# A nanobody against a bacterial DUF218 protein, one change at a time

The surface our nanobody covers is a patch of helices, a neighboring strand and a few loops on a bacterial DUF218 domain-containing protein. Every structure and binding outcome we discuss comes from a computational prediction, and none has been measured.

Here is the target: MVLEGPRLEGFIVLGAPVNPQGKPGRVARLRLVHALNLWRQGGAHGYILLTGGQRPGTYISEAQAMAGYALAWAEESWGLDFRVHLTTRLIVEENSLNTAASARNTLVLVQDLSLKEVGLVSDSLHMRRAHHLFRRHFRHHPINLYPLPVPGVLKHYWQNRRYLWLSKMALREGGAWLKLLGHRALFWRRGLR

And here is the starting nanobody: QVQLQESGGGLVQPGGSLRLSCAASGFTVNKYFMSWVRQAPEKGLEWVSTINRNTDPGYYKDSVKGRFTVSRDNAKNTLYLQMNSLKPEDAAQYYCAREPVRVLGNPLDAKPLRGQGTQVTVSS

Predicted structure:
């Protein structure tokens, strides 16, 4: 395995609401699978820090639901040996009911484990707020925090490029129209053609 | 000593049912993620089901979903696997296992632990 740039020593995975069966919803599953894939691509050496508490009206924390899912998914995808290894790398933080609490509580874990290079995993919409809150809590510590947005959200945004494509076509039509108007306007204002 | 002891295996016809038990001593099952794994002759170990701490229902391998149910009785410190609609491909040695997943503020023993297993045979 050849490593370019810093090897991540930890992956913080932000929780999201659990479904009625007490399993992670789609958002949490996408975050978790993205983190697991990045972890494996980096050699599976780092820790996976799952953060998210138990919301009112639920019977399981978001972090615990993600842990159960991660073990099942890893076995199905990579086999029992990798599942067994993953059990030694997962850490559940289930006392956080908001992102700021997740930043505070995962900082404790990162410091206890002496981690220096840490990824933050969330979807692109939540990532900006999450990264701001985490950076604020991590800023005065010798820890490098790397945002790792879920590509499924970015891919879905690009797959909706019909809106982006329509915007590009509108800009092209607008540009052609402005060119035509500019030619006529320049003729009127400056006595040019 | 820290131990897991499986029981409840046996011979059953296709479509039949068995309930496996896993008695734990030396630790409290509801503080750990607990799993069932199985091994058929000349095959590797295969994960079957996991139950989270203090919760039901658990997670299941796709091939057993809807047929198998993992549960526990905290008063007896015992994990169960109810197996319904058994098929010939379910025949295996079944083991229960303690998963060494850490929880912040709860420094439990994270070493893996598995019992000796119990045999399930499905006659064709």
């Amino acid at each position: 395995m050849v490593l370019e740039g810093p090897r991540l020593e930890g992956f913080i995975v932000l929780g999201a609401p659990v479904n009625p069966q007490g399993k992670p919803g789609r958002v949490a599953r996408l975050r978790l699978v993205h983190a697991l894939n990045l972890w494996r691509q980096g050699g599976a050496h780092g820790y996976i820090l799952l953060t998210g508490g138990q919301r009112p009206g639920t019977y399981i924390s978001e972090a615990q639901a993600m842990a159960g899912y991660a073990l099942a998914w890893a076995e199905e995808s990579w086999g029992l040996d990798f599942r067994v290894h993953l059990t030694t790398r997962l850490i559940v933080e289930e006392n956080s009911l908001n992102t700021a609490a997740s930043a505070r509580n995962t900082l404790v874990l990162v410091q206890d484990l002496s981690l220096k290079e840490v990824g933050l995993v969330s979807d692109s919409l939540h990532m900006r707020r999450a990264h701001h809150l985490f950076r604020r809590h991590f800023r005065h510590h010798p820890i490098n925090l790397y945002p790792l947005p879920v590509p499924g959200v970015l891919k879905h945004y690009w797959q909706n490029r019909r809106y982006l494509w329509l915007s590009k076509m509108a800009l092209r039509e607008g540009g052609a129209w402005l060119k035509l108007l500019g030619h006529r306007a320049l003729f009127w204002r400056r006595g040019l053609r | 000593q820290v131990q897991l002891q499986e029981s409840g295996g046996g011979l059953v016809q296709p479509g039949g049912s068995l309930r496996l038990s896993c008695a734990a001593s030396g630790f409290t099952v509801n503080k750990y993620f607990m799993s069932w794994v199985r091994q058929a002759p000349e095959k590797g170990l295969e994960w079957v089901s996991t139950i989270n701490r203090n919760t039901d229902p658990g997670y299941y391998k796709d091939s057993v979903k809807g047929r198998f149910t993992v549960s526990r009785d905290n008063a007896k410190n015992t994990l169960y696997l109810q197996m319904n609609s058994l098929k010939p491909e379910d025949a295996a040695q079944y083991y229960c296992a303690r998963e060494p997943v850490r929880v912040l503020g709860n420094p439990l023993d994270a070493k893996p632990l598995r019992g000796q297993g119990t045999q399930v045979t499905v006659s064709s």

We number residues sequentially along each chain, without an antibody scheme. Each step makes one change to the running best, initially the starting design.

## P100I

We begin in the binder's CDR3, where Pro100 rests against target Thr87, and substitute isoleucine. The variant is predicted to bind far worse, and we keep proline. No reliable binding arrangement emerges, so we have no new contacts to inspect. Perhaps the proline ring holds the loop in a shape that isoleucine cannot maintain.

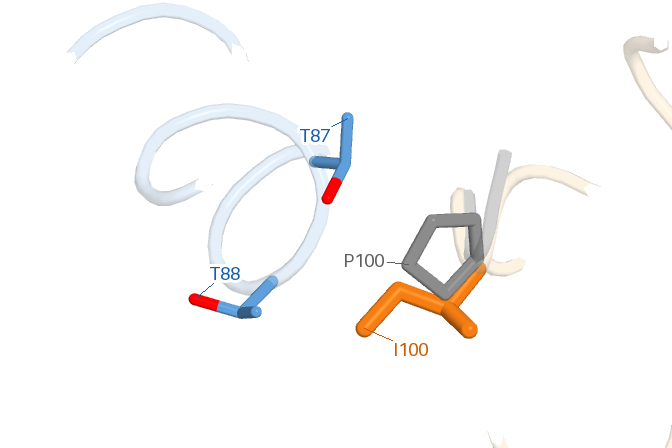
P100I is shown near target Thr87 and Thr88, with the old side chain gray, the new one orange and target residues blue. Here and below, any dashes link polar atoms that lie close in one sampled model; some don't hold up in repeat predictions, and the text doesn't count them.

## V101Y

Next door, binder Val101 touches target Thr87 and Leu90, and becomes tyrosine. This comes out far behind in the prediction, so valine stays. The complex is too uncertain to read, but a large aromatic ring may simply not fit here.

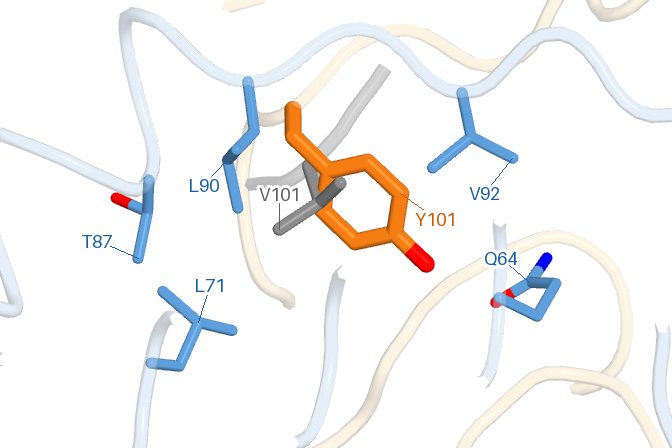
V101Y is shown with target Gln64, Leu71, Thr87, Leu90 and Val92.

## T50D

In CDR2, Thr50 hydrogen-bonds to target Arg83, and we try aspartate. The change is predicted to be neutral and is not kept. Asp50 forms a salt bridge with Arg83, and binder Pro57 picks up target Lys23, but binder Ser35 loses its hydrogen bond to Arg83. The gains and the loss may cancel.

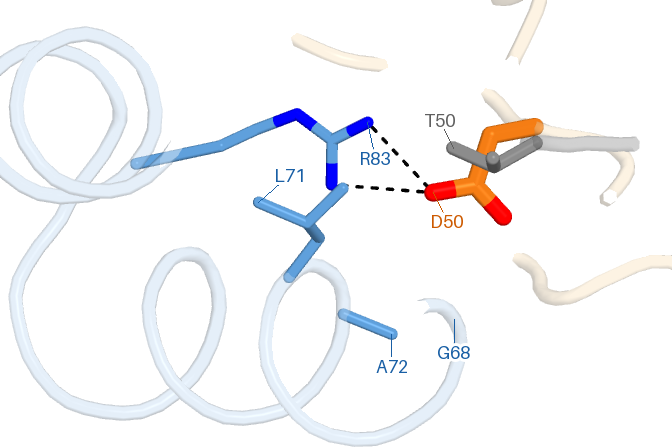
T50D appears alongside target Gly68, Leu71, Ala72 and Arg83.

## F33Y

Phe33, in CDR1, lies against target Gln64 and Ala67, and tyrosine adds a hydroxyl to its ring. The result is predicted to bind worse, so phenylalanine remains. Tyr33 keeps both contacts and adds a hydrogen bond to the Gln64 backbone. Possibly that bond does not repay the cost of taking the hydroxyl out of water.

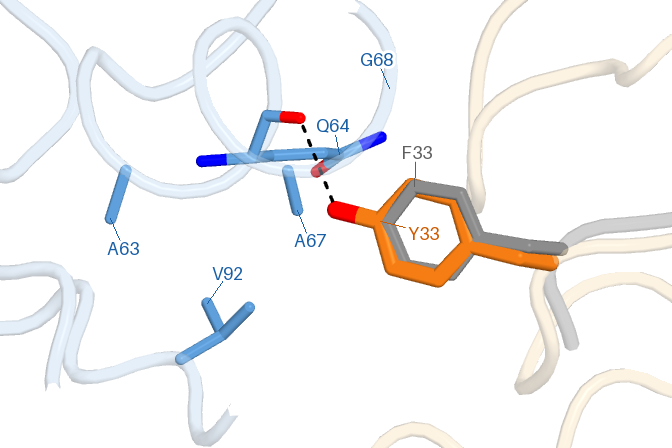
F33Y is drawn with target residues including Gln64, Ala67 and Gly68.

## R102L

Back in CDR3, Arg102 leans on target Ile91 and makes a backbone-to-backbone hydrogen bond with target Val92. Leucine here is predicted to be deleterious, and we leave it aside. The backbone bond survives, but the Ile91 contact goes. A more hydrophobic side chain, then, need not pack better against a hydrophobic neighbor.

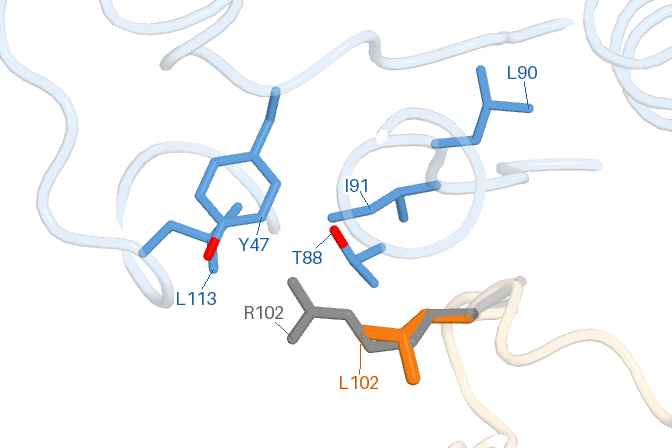
R102L is shown with target Tyr47, Thr88, Leu90, Ile91 and Leu113.

## V101W

We return to binder Val101, beside target Thr87 and Leu90, this time with tryptophan. The design is predicted to bind far worse, and valine stays. Again the nanobody cannot be placed with confidence. Two large aromatics giving the same result suggest that space is tight.

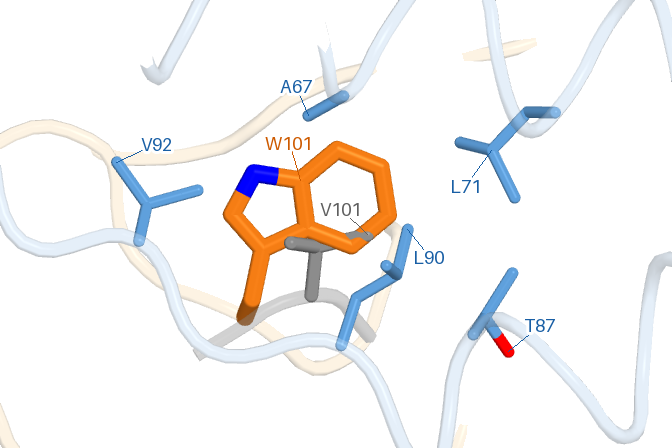
V101W appears among target Ala67, Leu71, Thr87, Leu90 and Val92.

## D56L

Asp56, in CDR2, has no consistent contact with the target, and we replace it with leucine. It comes out level in the prediction, leaving the running best unchanged. Leu56 reaches target Tyr59, while binder Thr55 lets go of target Ile60, which looks like an even trade.

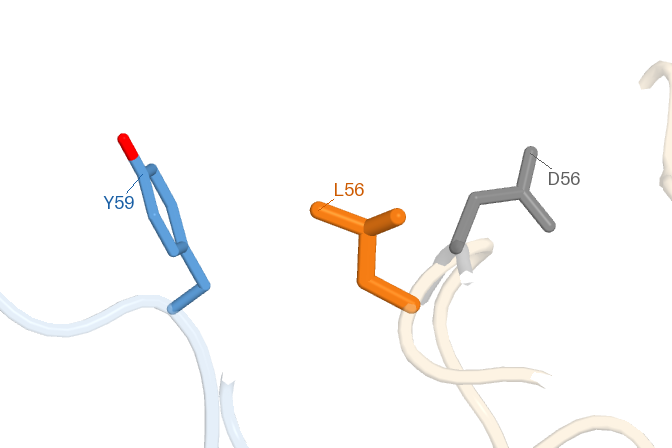
D56L is shown beside target Tyr59.

## R53K

Binder Arg53 forms a salt bridge with target Glu94, and its backbone hydrogen-bonds to target Gln64. Swapping it for lysine is predicted to be neutral, so we stay with arginine. Lys53 preserves the salt bridge and rests against Gln64 without the hydrogen bond. Meanwhile, binder Asn54 gains a hydrogen bond to the backbone of target Tyr59, which may compensate.

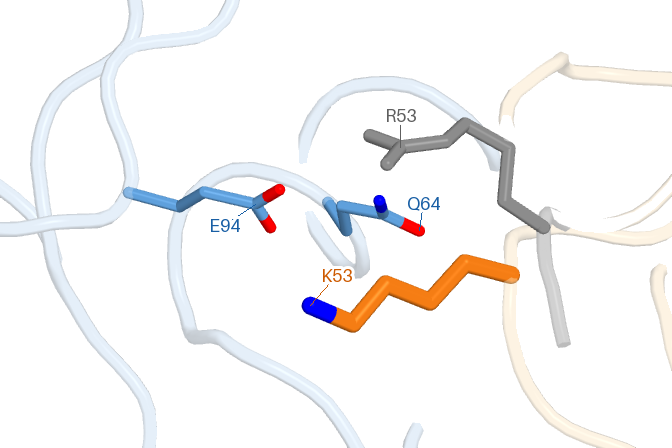
R53K is drawn with target Gln64 and Glu94.

## N52T

Binder Asn52 sits against target Ile60 and Gln64 and hydrogen-bonds to the Gln64 backbone. We change it to threonine. This is predicted to bind better and becomes the running best.

Thr52 keeps both packing contacts but gives up the hydrogen bond. Around it, binder Asn54 bonds to the backbone of target Tyr59 and binder Pro57 meets target Lys23, while binder Thr55 leaves Ile60. The short, branched side chain may let CDR2 settle more comfortably as a whole.

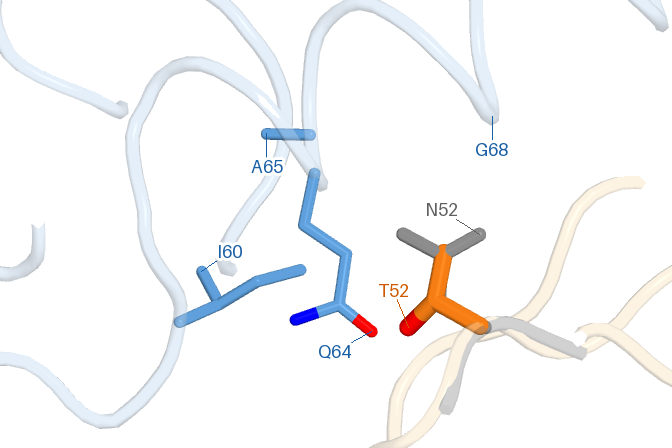
N52T is shown with target Ile60, Gln64, Ala65 and Gly68.

## L104F

With Thr52 in place, we turn to Leu104 in CDR3, which touches target Glu93 and Leu109 and pairs its backbone with target Val92. Phenylalanine is predicted to be beneficial, and we carry it forward too.

Phe104 retains those interactions and also reaches target Val108. The broader ring probably covers more of this hydrophobic helix surface. That apparently outweighs two losses: the bond from binder Asn54 to target Tyr59, and the contact of binder Val103 with Val92.

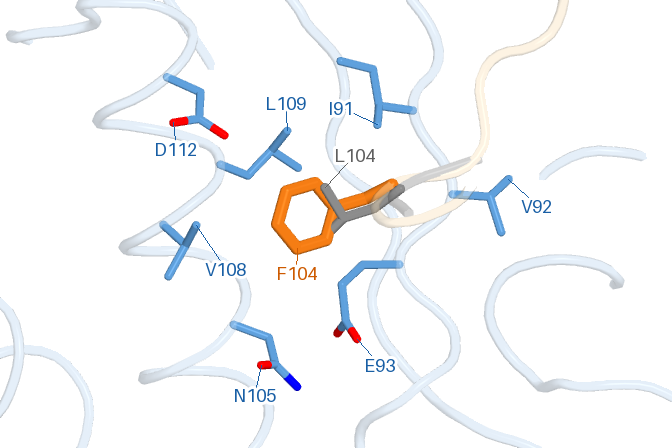
L104F appears with target residues including Val92, Glu93, Val108 and Leu109.

## R53K on N52T/L104F

Binder Arg53 still engages target Gln64 and Glu94, and we try lysine in this new setting. Now it comes out behind in the prediction, and arginine stays. Lys53 holds both the salt bridge and the backbone hydrogen bond, and lies against Gln64, so the contacts do not explain the drop. Notice that a change that is neutral in one design can be costly in another.

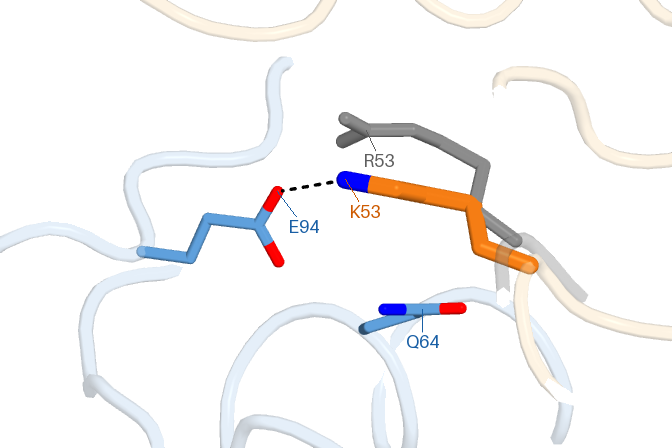
R53K is shown beside target Gln64 and Glu94.

## R102L on N52T/L104F

We also revisit leucine at binder Arg102, which still contacts target Ile91 and Val92. The variant is predicted to bind far worse than the running best and is dropped. This time leucine keeps both the Ile91 contact and the backbone bond, so lost packing cannot account for both leucine results. The cause is not evident from the contacts.

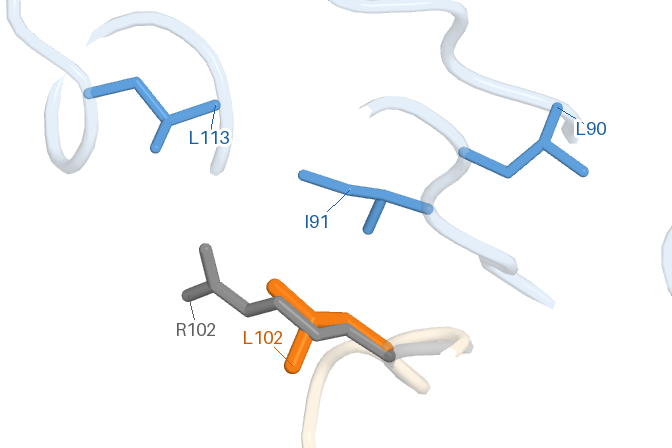
R102L is drawn with target Leu90, Ile91 and Leu113.

## P57V

Pro57, in CDR2, lies against Gly22 and Lys23 in a target loop, and becomes valine. The design comes out ahead in the prediction, making N52T/P57V/L104F the running best. Val57 keeps both neighbors and adds target Ile60. Its branched hydrophobic side chain, perhaps helped by a freer backbone, seems suited to bridging the two target loops.

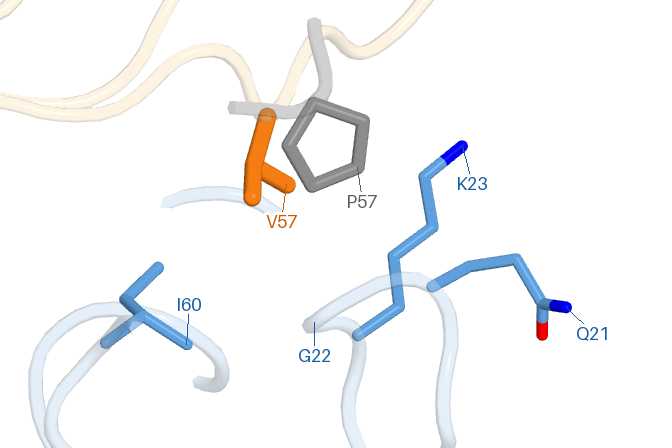
P57V is shown with target Gln21, Gly22, Lys23 and Ile60.

## D56N

Binder Asp56 still has no regular partner on the target, and asparagine removes its charge. The change is predicted to be neutral, and we keep aspartate. Asn56 finds no lasting contact either, which suggests that charge matters little here.

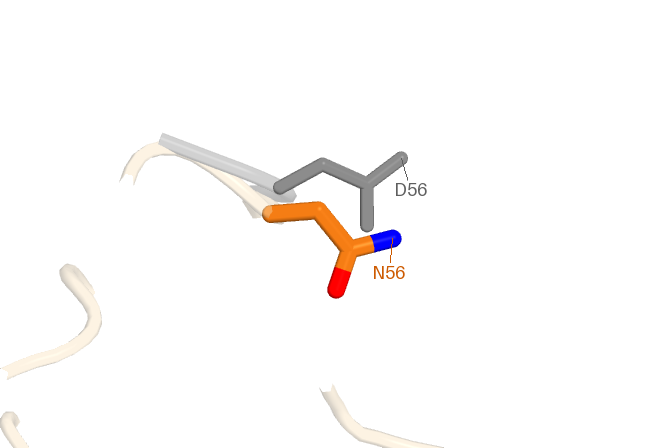
D56N is shown with no target residue near enough to draw.

## R102H

In the running best, binder Arg102 hydrogen-bonds to the backbone of target Thr88, besides contacting target Ile91 and Val92. We try histidine. It is predicted to bind about as well, and arginine remains. His102 loses the Thr88 bond but keeps the other two contacts. Set beside the leucine results, this hints that the position prefers a polar side chain, although the backgrounds differ.

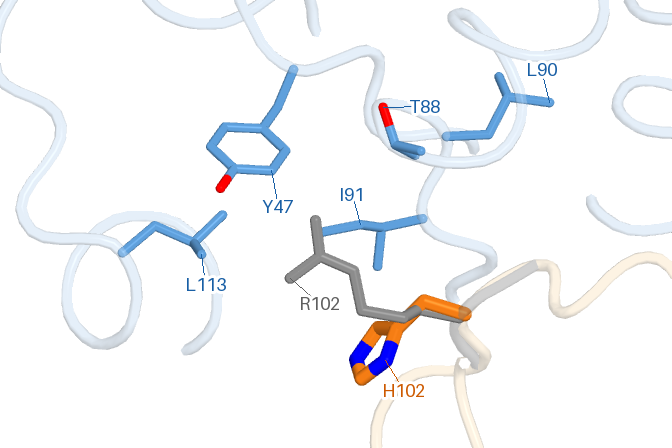
R102H appears with target Tyr47, Thr88, Leu90, Ile91 and Leu113.

## N52T/P57V/L104F

The best design overall carries N52T/P57V/L104F and is predicted to bind far better than the start, with a confidently modelled interface.

Its sequence is: QVQLQESGGGLVQPGGSLRLSCAASGFTVNKYFMSWVRQAPEKGLEWVSTITRNTDVGYYKDSVKGRFTVSRDNAKNTLYLQMNSLKPEDAAQYYCAREPVRVFGNPLDAKPLRGQGTQVTVSS

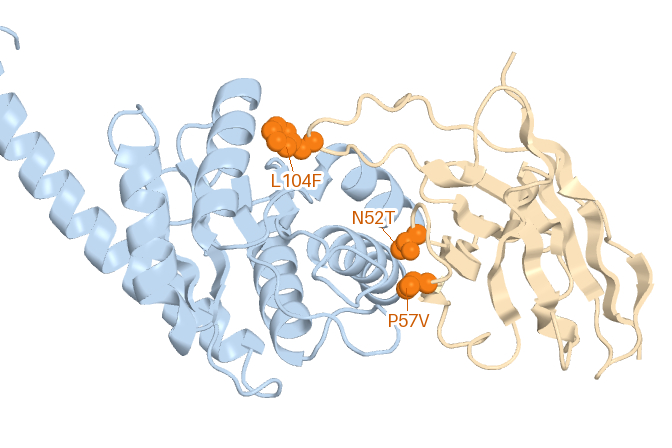
The whole final complex shows the target in pale blue, the binder in pale orange and the side chains changed by N52T/P57V/L104F as orange spheres.

So what does this target want? Along its helices, the modelled interface rests on the binder's aromatic Phe33, Trp47 and Tyr59. Binder Ser35, Thr50 and Glu99 supply polar partners for target Arg83, and binder Lys61 pairs with target Glu75. Of these, we vary only positions 33 and 50, where the predictions favor phenylalanine over tyrosine and show no gain from an added negative charge.

In CDR2, the predictions favor compact, branched side chains, threonine at 52 and valine at 57, both against target Ile60. Arginine is the safer choice at 53, facing target Glu94, while binder position 56 tolerates both alternatives tried.

In CDR3, they favor backbone pairing with target Val92 through positions 102 and 104, with arginine or histidine at 102 and phenylalanine at 104 reaching target Val108 and Leu109. They also favor keeping binder Pro100 and the small Val101, even though that valine has no steady target contact in the final complex. What they warn against most strongly in this loop is isoleucine at 100, a bulky aromatic at 101 and leucine at 102.